Client: The target is a RiboL-PSP-HEPN domain-containing protein from the Bacteroidota/Chlorobiota group.

Target sequence: MKNKEALDSIESCVDELQRIFHLIEGFGHTSPIVPFLTNYAIVKSCGTVEFCFKTIISDIHSEQSPQIVNYVDSTIRNSSMNPSLDNICKTLKKFDTSWNDIFKDKLKAHEDTQRIKSSLDSLNTARNTFAHGQTPPSSFENIRTYFKDTVEVLKILDDVVGS

Starting minibinder: SEEEREELKEQIIRLAKSLQKRIRKELKEYPDNFSDDEFKERAFEFIELLDEIKEEVEDDMADENLLLIEKILSEFTEIIREAIKR

Predicted starting complex, target first:
Amino acid sequence: MKNKEALDSIESCVDELQRIFHLIEGFGHTSPIVPFLTNYAIVKSCGTVEFCFKTIISDIHSEQSPQIVNYVDSTIRNSSMNPSLDNICKTLKKFDTSWNDIFKDKLKAHEDTQRIKSSLDSLNTARNTFAHGQTPPSSFENIRTYFKDTVEVLKILDDVVGS
Amino acid sequence: SEEEREELKEQIIRLAKSLQKRIRKELKEYPDNFSDDEFKERAFEFIELLDEIKEEVEDDMADENLLLIEKILSEFTEIIREAIKR
């Protein structure tokens, strides 16, 4: 991964998820603290994916005019956007339809394409379920898996815009 | 608004500090509840996680994520308050 801020954010999230794993193992899986730790893991993981996708796309434009940088910052970097596959594709199209085509092709060519796409969707669904006041059905171990798989999507994105 | 964002950050920090203070008080006043070294170590790790949350809130975090974190900490704090009343 070429984008350093995205990589650092991913590594920080992995470290926090490992700490949450230790807490759950120590307190026990039936502990009343587990739902709150799982909800934090959902927010941290999905928020990390959102930060990474926005940062990866926005950073390519950092050397443009101040007016263009301000436009990219206000519409992408500082926007609130669920990191769904659809939103990633729509954001790429705003800059270059060939980026979106290459991204989709590389995603389709990935050995685990169905799993990593499903994991990204499941992570977004878990976050949306929690945000709407419901209990997400996902376990903490599901969230760890979803985040790991979603990092593969971010690596493809980083490769496409960094070319 | 920026004032509303700062109030939300201050609330999250207050909730995190209150939880940490409660955990430290339990460790000090009721050491028999933590006689298992593994359980005691997990309590310190939870305090560290709350420190990390406070640091992340001080960064430029999206407003939607601040609201969700406040919701998480508020729900946990209320559960602890109900347990204390018993």

Consultant: All structures and binding changes here are computed predictions, not laboratory measurements.

Client: The first substitution is N65D. On the binder's third helix, Asn65 hydrogen-bonds to the target's Arg127. What happens?

Consultant: Predicted binding is much stronger, and this becomes the working design. Asp65 forms a salt bridge with Arg127 and rests against the target's Val43. Aspartate is about the size of asparagine, so the gain probably comes from placing a negative charge beside the arginine.

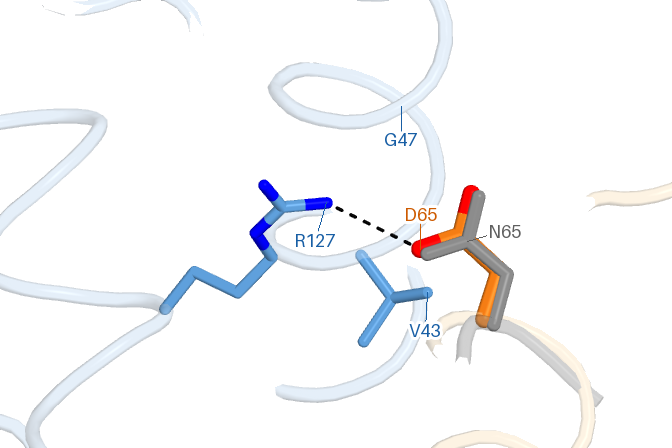
N65D, with the old side chain in gray, the new one in orange, and target residues Val43, Gly47 and Arg127 in blue. The close-ups each come from a single predicted structure, whose polar contacts are dashed; some don't hold up in repeat predictions, and the text doesn't count them.

Client: What about L50F/I53Y, on the second helix? Leu50 has no lasting target contact, while Ile53 lies against the target's Tyr40.

Consultant: It scores far below the working design. No reliable binding arrangement emerges, so the new contacts are unknown. Two larger aromatic side chains may crowd the interface or the binder's own core.

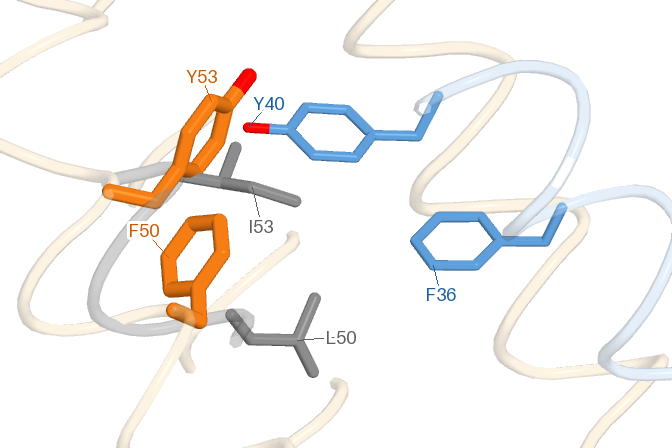
L50F/I53Y laid onto the earlier design's pose, with target residues Phe36 and Tyr40.

Client: E48D shortens a second-helix glutamate that touches the target's Arg19 and forms a salt bridge with it. Does that matter?

Consultant: It is predicted to be neutral, and Glu48 stays. Asp48 hardly reaches Arg19, which suggests that this particular salt bridge contributes little.

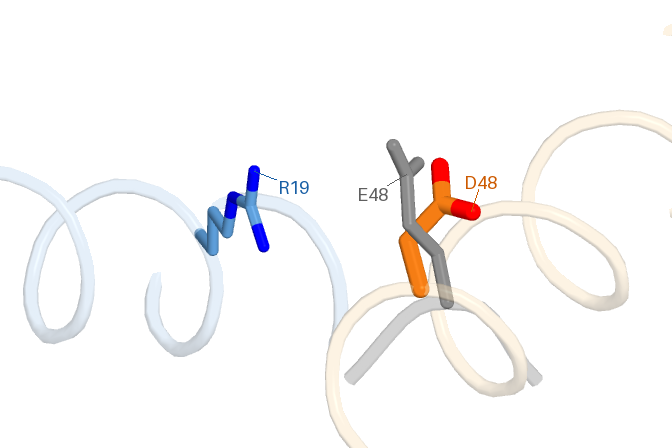
E48D beside the target's Arg19.

Client: And R42N/D65N? Arg42, on the second helix, contacts the target's Gly26 and Phe27, and Asp65 pairs with Arg127.

Consultant: The predicted effect is negative. Asn42 keeps both contacts and adds a hydrogen bond to the Gly26 backbone, while Asn65 trades the salt bridge for a hydrogen bond. Undoing the earlier gain at 65 is the likely cost.

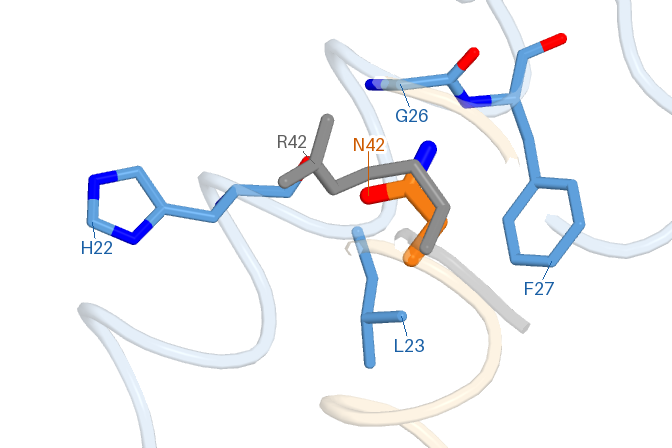
R42N among target residues His22, Leu23, Gly26 and Phe27.

Client: F76Y adds a hydroxyl to a third-helix ring that sits against the target's Ile33 and Phe36. How does it fare?

Consultant: It is expected to reduce affinity sharply. The binder sits differently, with Tyr76 against the target's Phe36 and Tyr40. The original hydrophobic site probably accommodates a polar hydroxyl poorly.

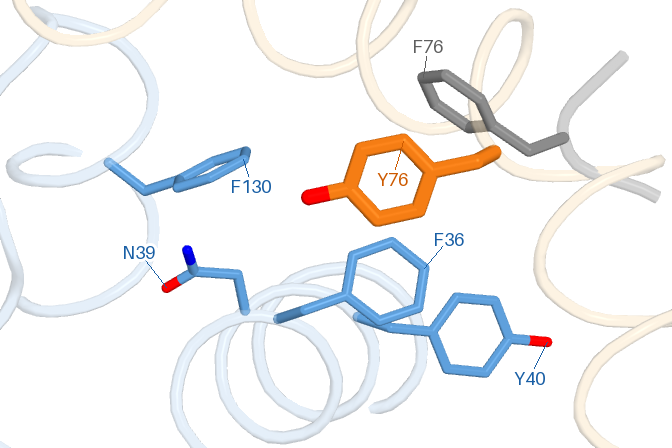
F76Y, with the old binder laid onto the new pose, near target residues Phe36, Asn39, Tyr40 and Phe130.

Client: Next is E56N/E64L/L68V. Second-helix Glu56 hydrogen-bonds to the target's Tyr40 and pairs with its Lys44, close to its like-charged Glu16. On the third helix, Glu64 hydrogen-bonds to the target's Ser80, and Leu68 nestles among its Val43, Arg127, Phe130 and Ala131.

Consultant: Predicted binding is far weaker, and the binder cannot be placed with confidence. Removing two charges and shrinking a hydrophobic side chain could each contribute, but their effects cannot be separated.

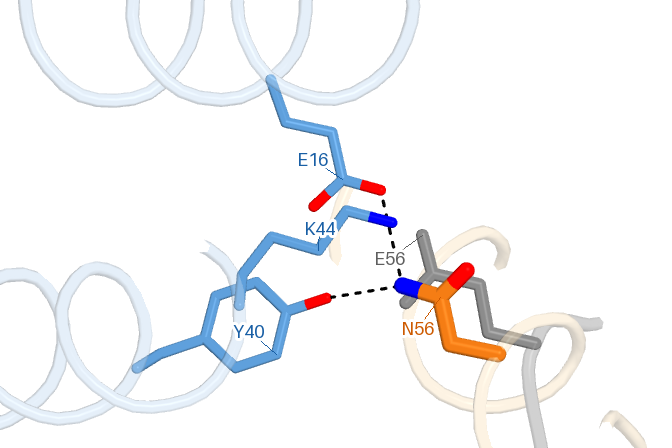
E56N with target residues Glu16, Tyr40 and Lys44.

Client: How about I69A/K71I, on the third helix? Ile69 touches the target's Tyr40 and Val43. Lys71 lies along the target's Phe130 and hydrogen-bonds to its backbone.

Consultant: The pair is predicted to be strongly deleterious, leaving no dependable model of the complex. Alanine may leave a gap in the hydrophobic packing, and an isoleucine side chain cannot donate lysine's hydrogen bond.

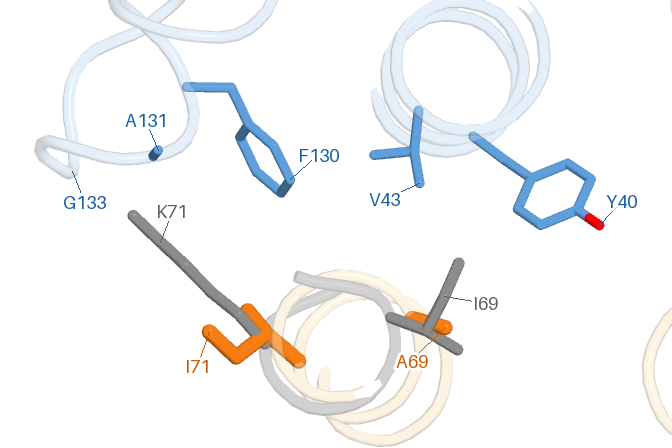
I69A/K71I near target residues Tyr40, Val43 and Phe130.

Client: Consider R42I/E52D/L68M. Arg42 meets the target's Gly26 and Phe27, second-helix Glu52 pairs with its Arg19 near Glu16, and Leu68 contacts its Val43, Arg127, Phe130 and Ala131.

Consultant: This scores far above the working design and replaces it. All three positions keep their partners, and Asp52 also touches Glu16. The binder's Glu45 gains a salt bridge to Arg19, and its Glu45 and Leu49 both meet the target's Leu23. Flexible methionine may fit its site better, and isoleucine may suit the Phe27 ring, but no single substitution can take the credit.

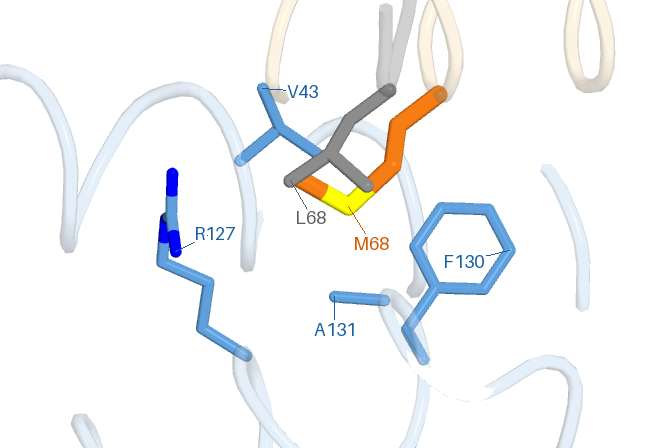
L68M among target residues Val43, Arg127, Phe130 and Ala131.

Client: What does I42N/I69L do? Ile42 rests on the target's Gly26 and Phe27, and Ile69 on its Tyr40 and Val43.

Consultant: Predicted binding is weaker. Asn42 again hydrogen-bonds to the Gly26 backbone, but Leu69 loses Val43, and the binder's Ile72 loses Tyr40. Poorer hydrophobic packing may outweigh the added bond.

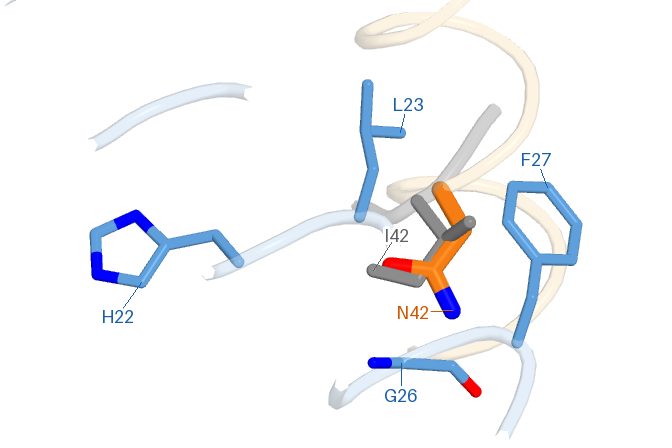
I42N with target residues His22, Leu23, Gly26 and Phe27.

Client: And I23V/D65N? Ile23, in the binder's first helix, makes no consistent target contact. Asp65 touches the target's Val43 and pairs with its Arg127.

Consultant: The predicted effect is strongly negative. Val23 stays off the interface, and Asn65 keeps Val43 but has a hydrogen bond in place of the salt bridge. That again points to the charge at 65, although Val23 could affect the binder's fold.

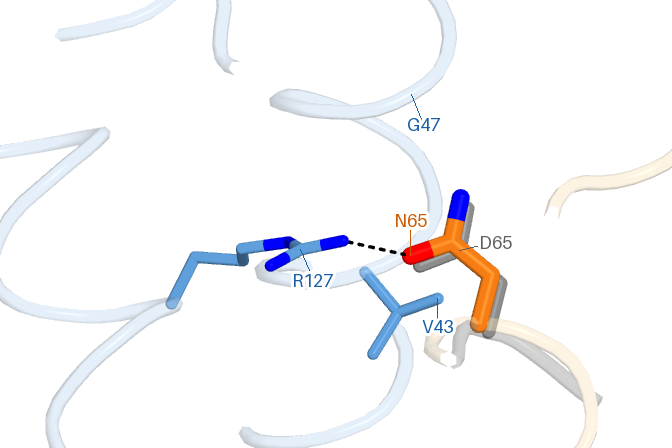
D65N beside target residues Val43, Gly47 and Arg127.

Client: E56K/I69F changes the glutamate that engages the target's Tyr40 and Lys44, and the isoleucine against its Tyr40 and Val43. What follows?

Consultant: The design scores far below the working one, with no trustworthy placement on the target. Lys56 would plausibly repel Lys44, and phenylalanine may be too bulky at 69.

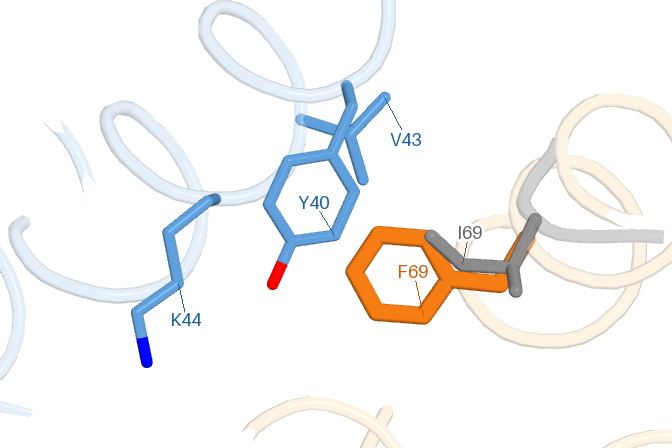
I69F with target residues Tyr40, Val43 and Lys44.

Client: Then E56D/D65S/M68F? Glu56 and Asp65 pair with the target's Lys44 and Arg127, respectively, and Met68 occupies the site around its Val43 and Phe130.

Consultant: These are expected to reduce affinity greatly. Asp56 and Phe68 retain the old partners, whereas Ser65 loses the salt bridge and only grazes Val43. That loss is the clearest suspect, though the rigid ring at 68 may also fit less well.

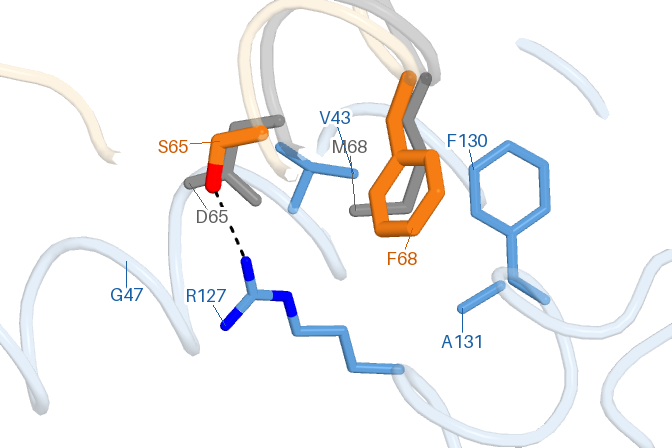
D65S/M68F among target residues Val43, Arg127, Phe130 and Ala131.

Client: What about A83E? Ala83, on the third helix, has no persistent contact with the target.

Consultant: Predicted binding is much weaker. Glu83 has no persistent contact either, so the contacts do not explain this result.

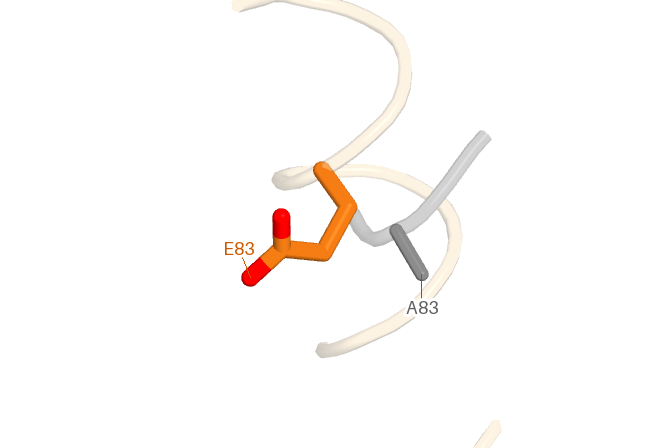
A83E, with the old binder laid onto the new pose and no target residue close enough to draw.

Client: In E56D/M68E, Glu56 starts against the target's Tyr40 and Lys44, and Met68 against its Val43, Arg127, Phe130 and Ala131. How does that go?

Consultant: It is predicted to be deleterious. Asp56 preserves its interactions, but Glu68 holds only Phe130. A carboxylate probably suits this largely hydrophobic site poorly, although a cost from shortening residue 56 cannot be excluded.

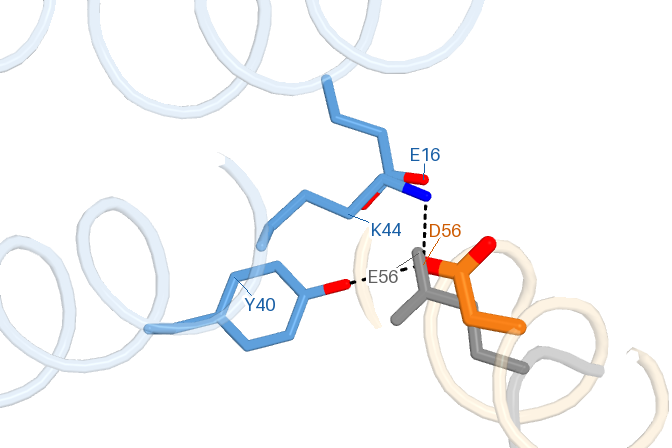
E56D near target residues Glu16, Tyr40 and Lys44.

Client: And I53L/I72M/E75V? Ile53 touches the target's Tyr40. On the third helix, Ile72 meets the target's Asn39, Tyr40 and Phe130, and Glu75 its Phe36.

Consultant: There is a large negative predicted effect. Leu53 keeps Tyr40 and Met72 adds Phe36, but the binder's Val75 and Ile79 both lose contact with that ring. Rearranged packing around Phe36 may be responsible.

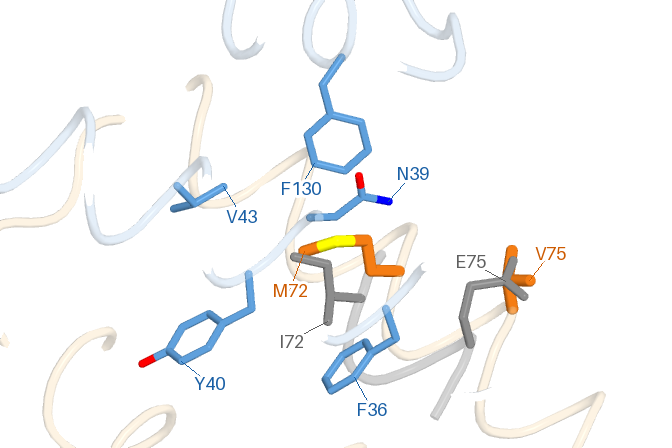
I72M/E75V with target residues Phe36, Asn39, Tyr40 and Phe130.

Client: I42Y/I69F puts rings in place of two isoleucines, one on the target's Gly26 and Phe27, the other on its Tyr40 and Val43. What is the result?

Consultant: It scores far below the working design. Tyr42 loses Phe27, and the binder's Glu45 loses its salt bridge to the target's Arg19, while Phe69 keeps both partners. Extra bulk at either position may disturb how the helices sit.

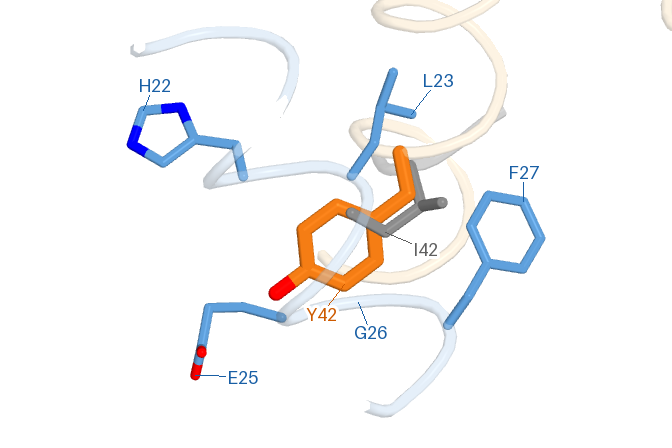
I42Y near target residues His22, Leu23, Gly26 and Phe27.

Client: What happens with I72R, where isoleucine contacts the target's Asn39, Tyr40 and Phe130?

Consultant: It is predicted to be highly deleterious, and no convincing bound arrangement remains. Burying a long, charged side chain in this central, largely aromatic patch is probably costly.

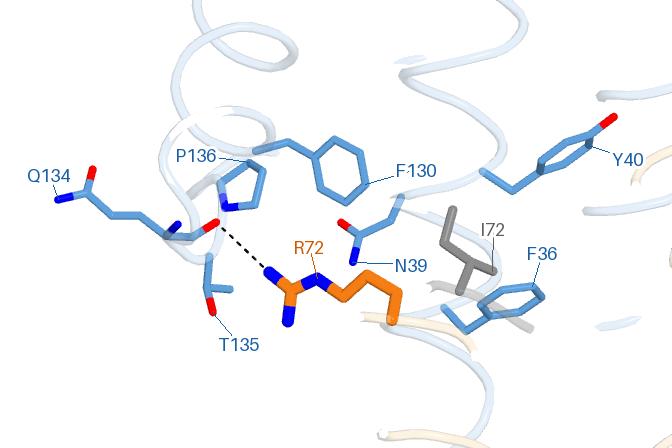
I72R among target residues Phe36, Asn39, Tyr40 and Phe130.

Client: And K71Y/E75K? Lys71 lies against the target's Phe130, and Glu75 against its Phe36.

Consultant: The pair is expected to enhance affinity and joins the working design. Tyr71 touches both phenylalanines, Lys75 keeps the Phe36 contact, and the binder's Ile80 now reaches the target's Phe27. A ring spanning two aromatic residues, helped by lysine's long hydrocarbon stem, could explain the gain, though neither substitution appears alone.

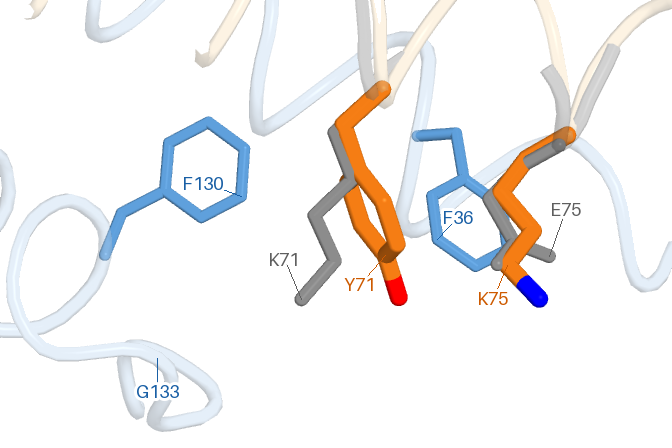
K71Y/E75K with target residues Phe36, Phe130 and Gly133.

Client: Which design is best overall?

Consultant: The one carrying R42I/E52D/N65D/L68M/K71Y/E75K. Its predicted binding is far stronger than the starting design's, and its interface is modelled with confidence.

Final sequence: SEEEREELKEQIIRLAKSLQKRIRKELKEYPDNFSDDEFKEIAFEFIELLDDIKEEVEDDMADEDLLMIEYILSKFTEIIREAIKR

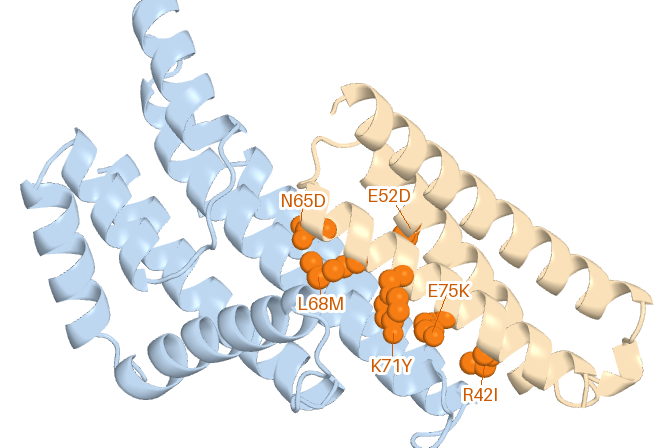
The whole final complex, with the target in pale blue, the binder in pale orange, and side chains that differ from the start as orange spheres.

Client: So what does this target want from a binder?

Consultant: The predictions favor two helices presenting a hydrophobic face bordered by acidic residues. The clearest single preference is aspartate at binder position 65, opposite the target's Arg127. The binder's Glu56 pairs with the target's Lys44, and its Glu45 and Asp52 with the target's Arg19, while shortening Glu48 makes little difference.

Against the target's Ile33, Phe36, Tyr40, Val43 and Phe130, they favor nonpolar side chains: Ile72 and Phe76 on the evidence of single substitutions, and Ile53, Met68 and Ile69 on that of combinations. The binder's Ile42 on the target's Phe27, and its Tyr71 and Lys75 on the target's Phe36, are likewise supported only as parts of combinations.

The predictions argue against removing the charge at 65, or placing arginine at 72, tyrosine at 76 or, for unclear reasons, glutamate at 83. Less directly, they disfavor losing the acid at 56, adding one at 68, or reshaping Ile69.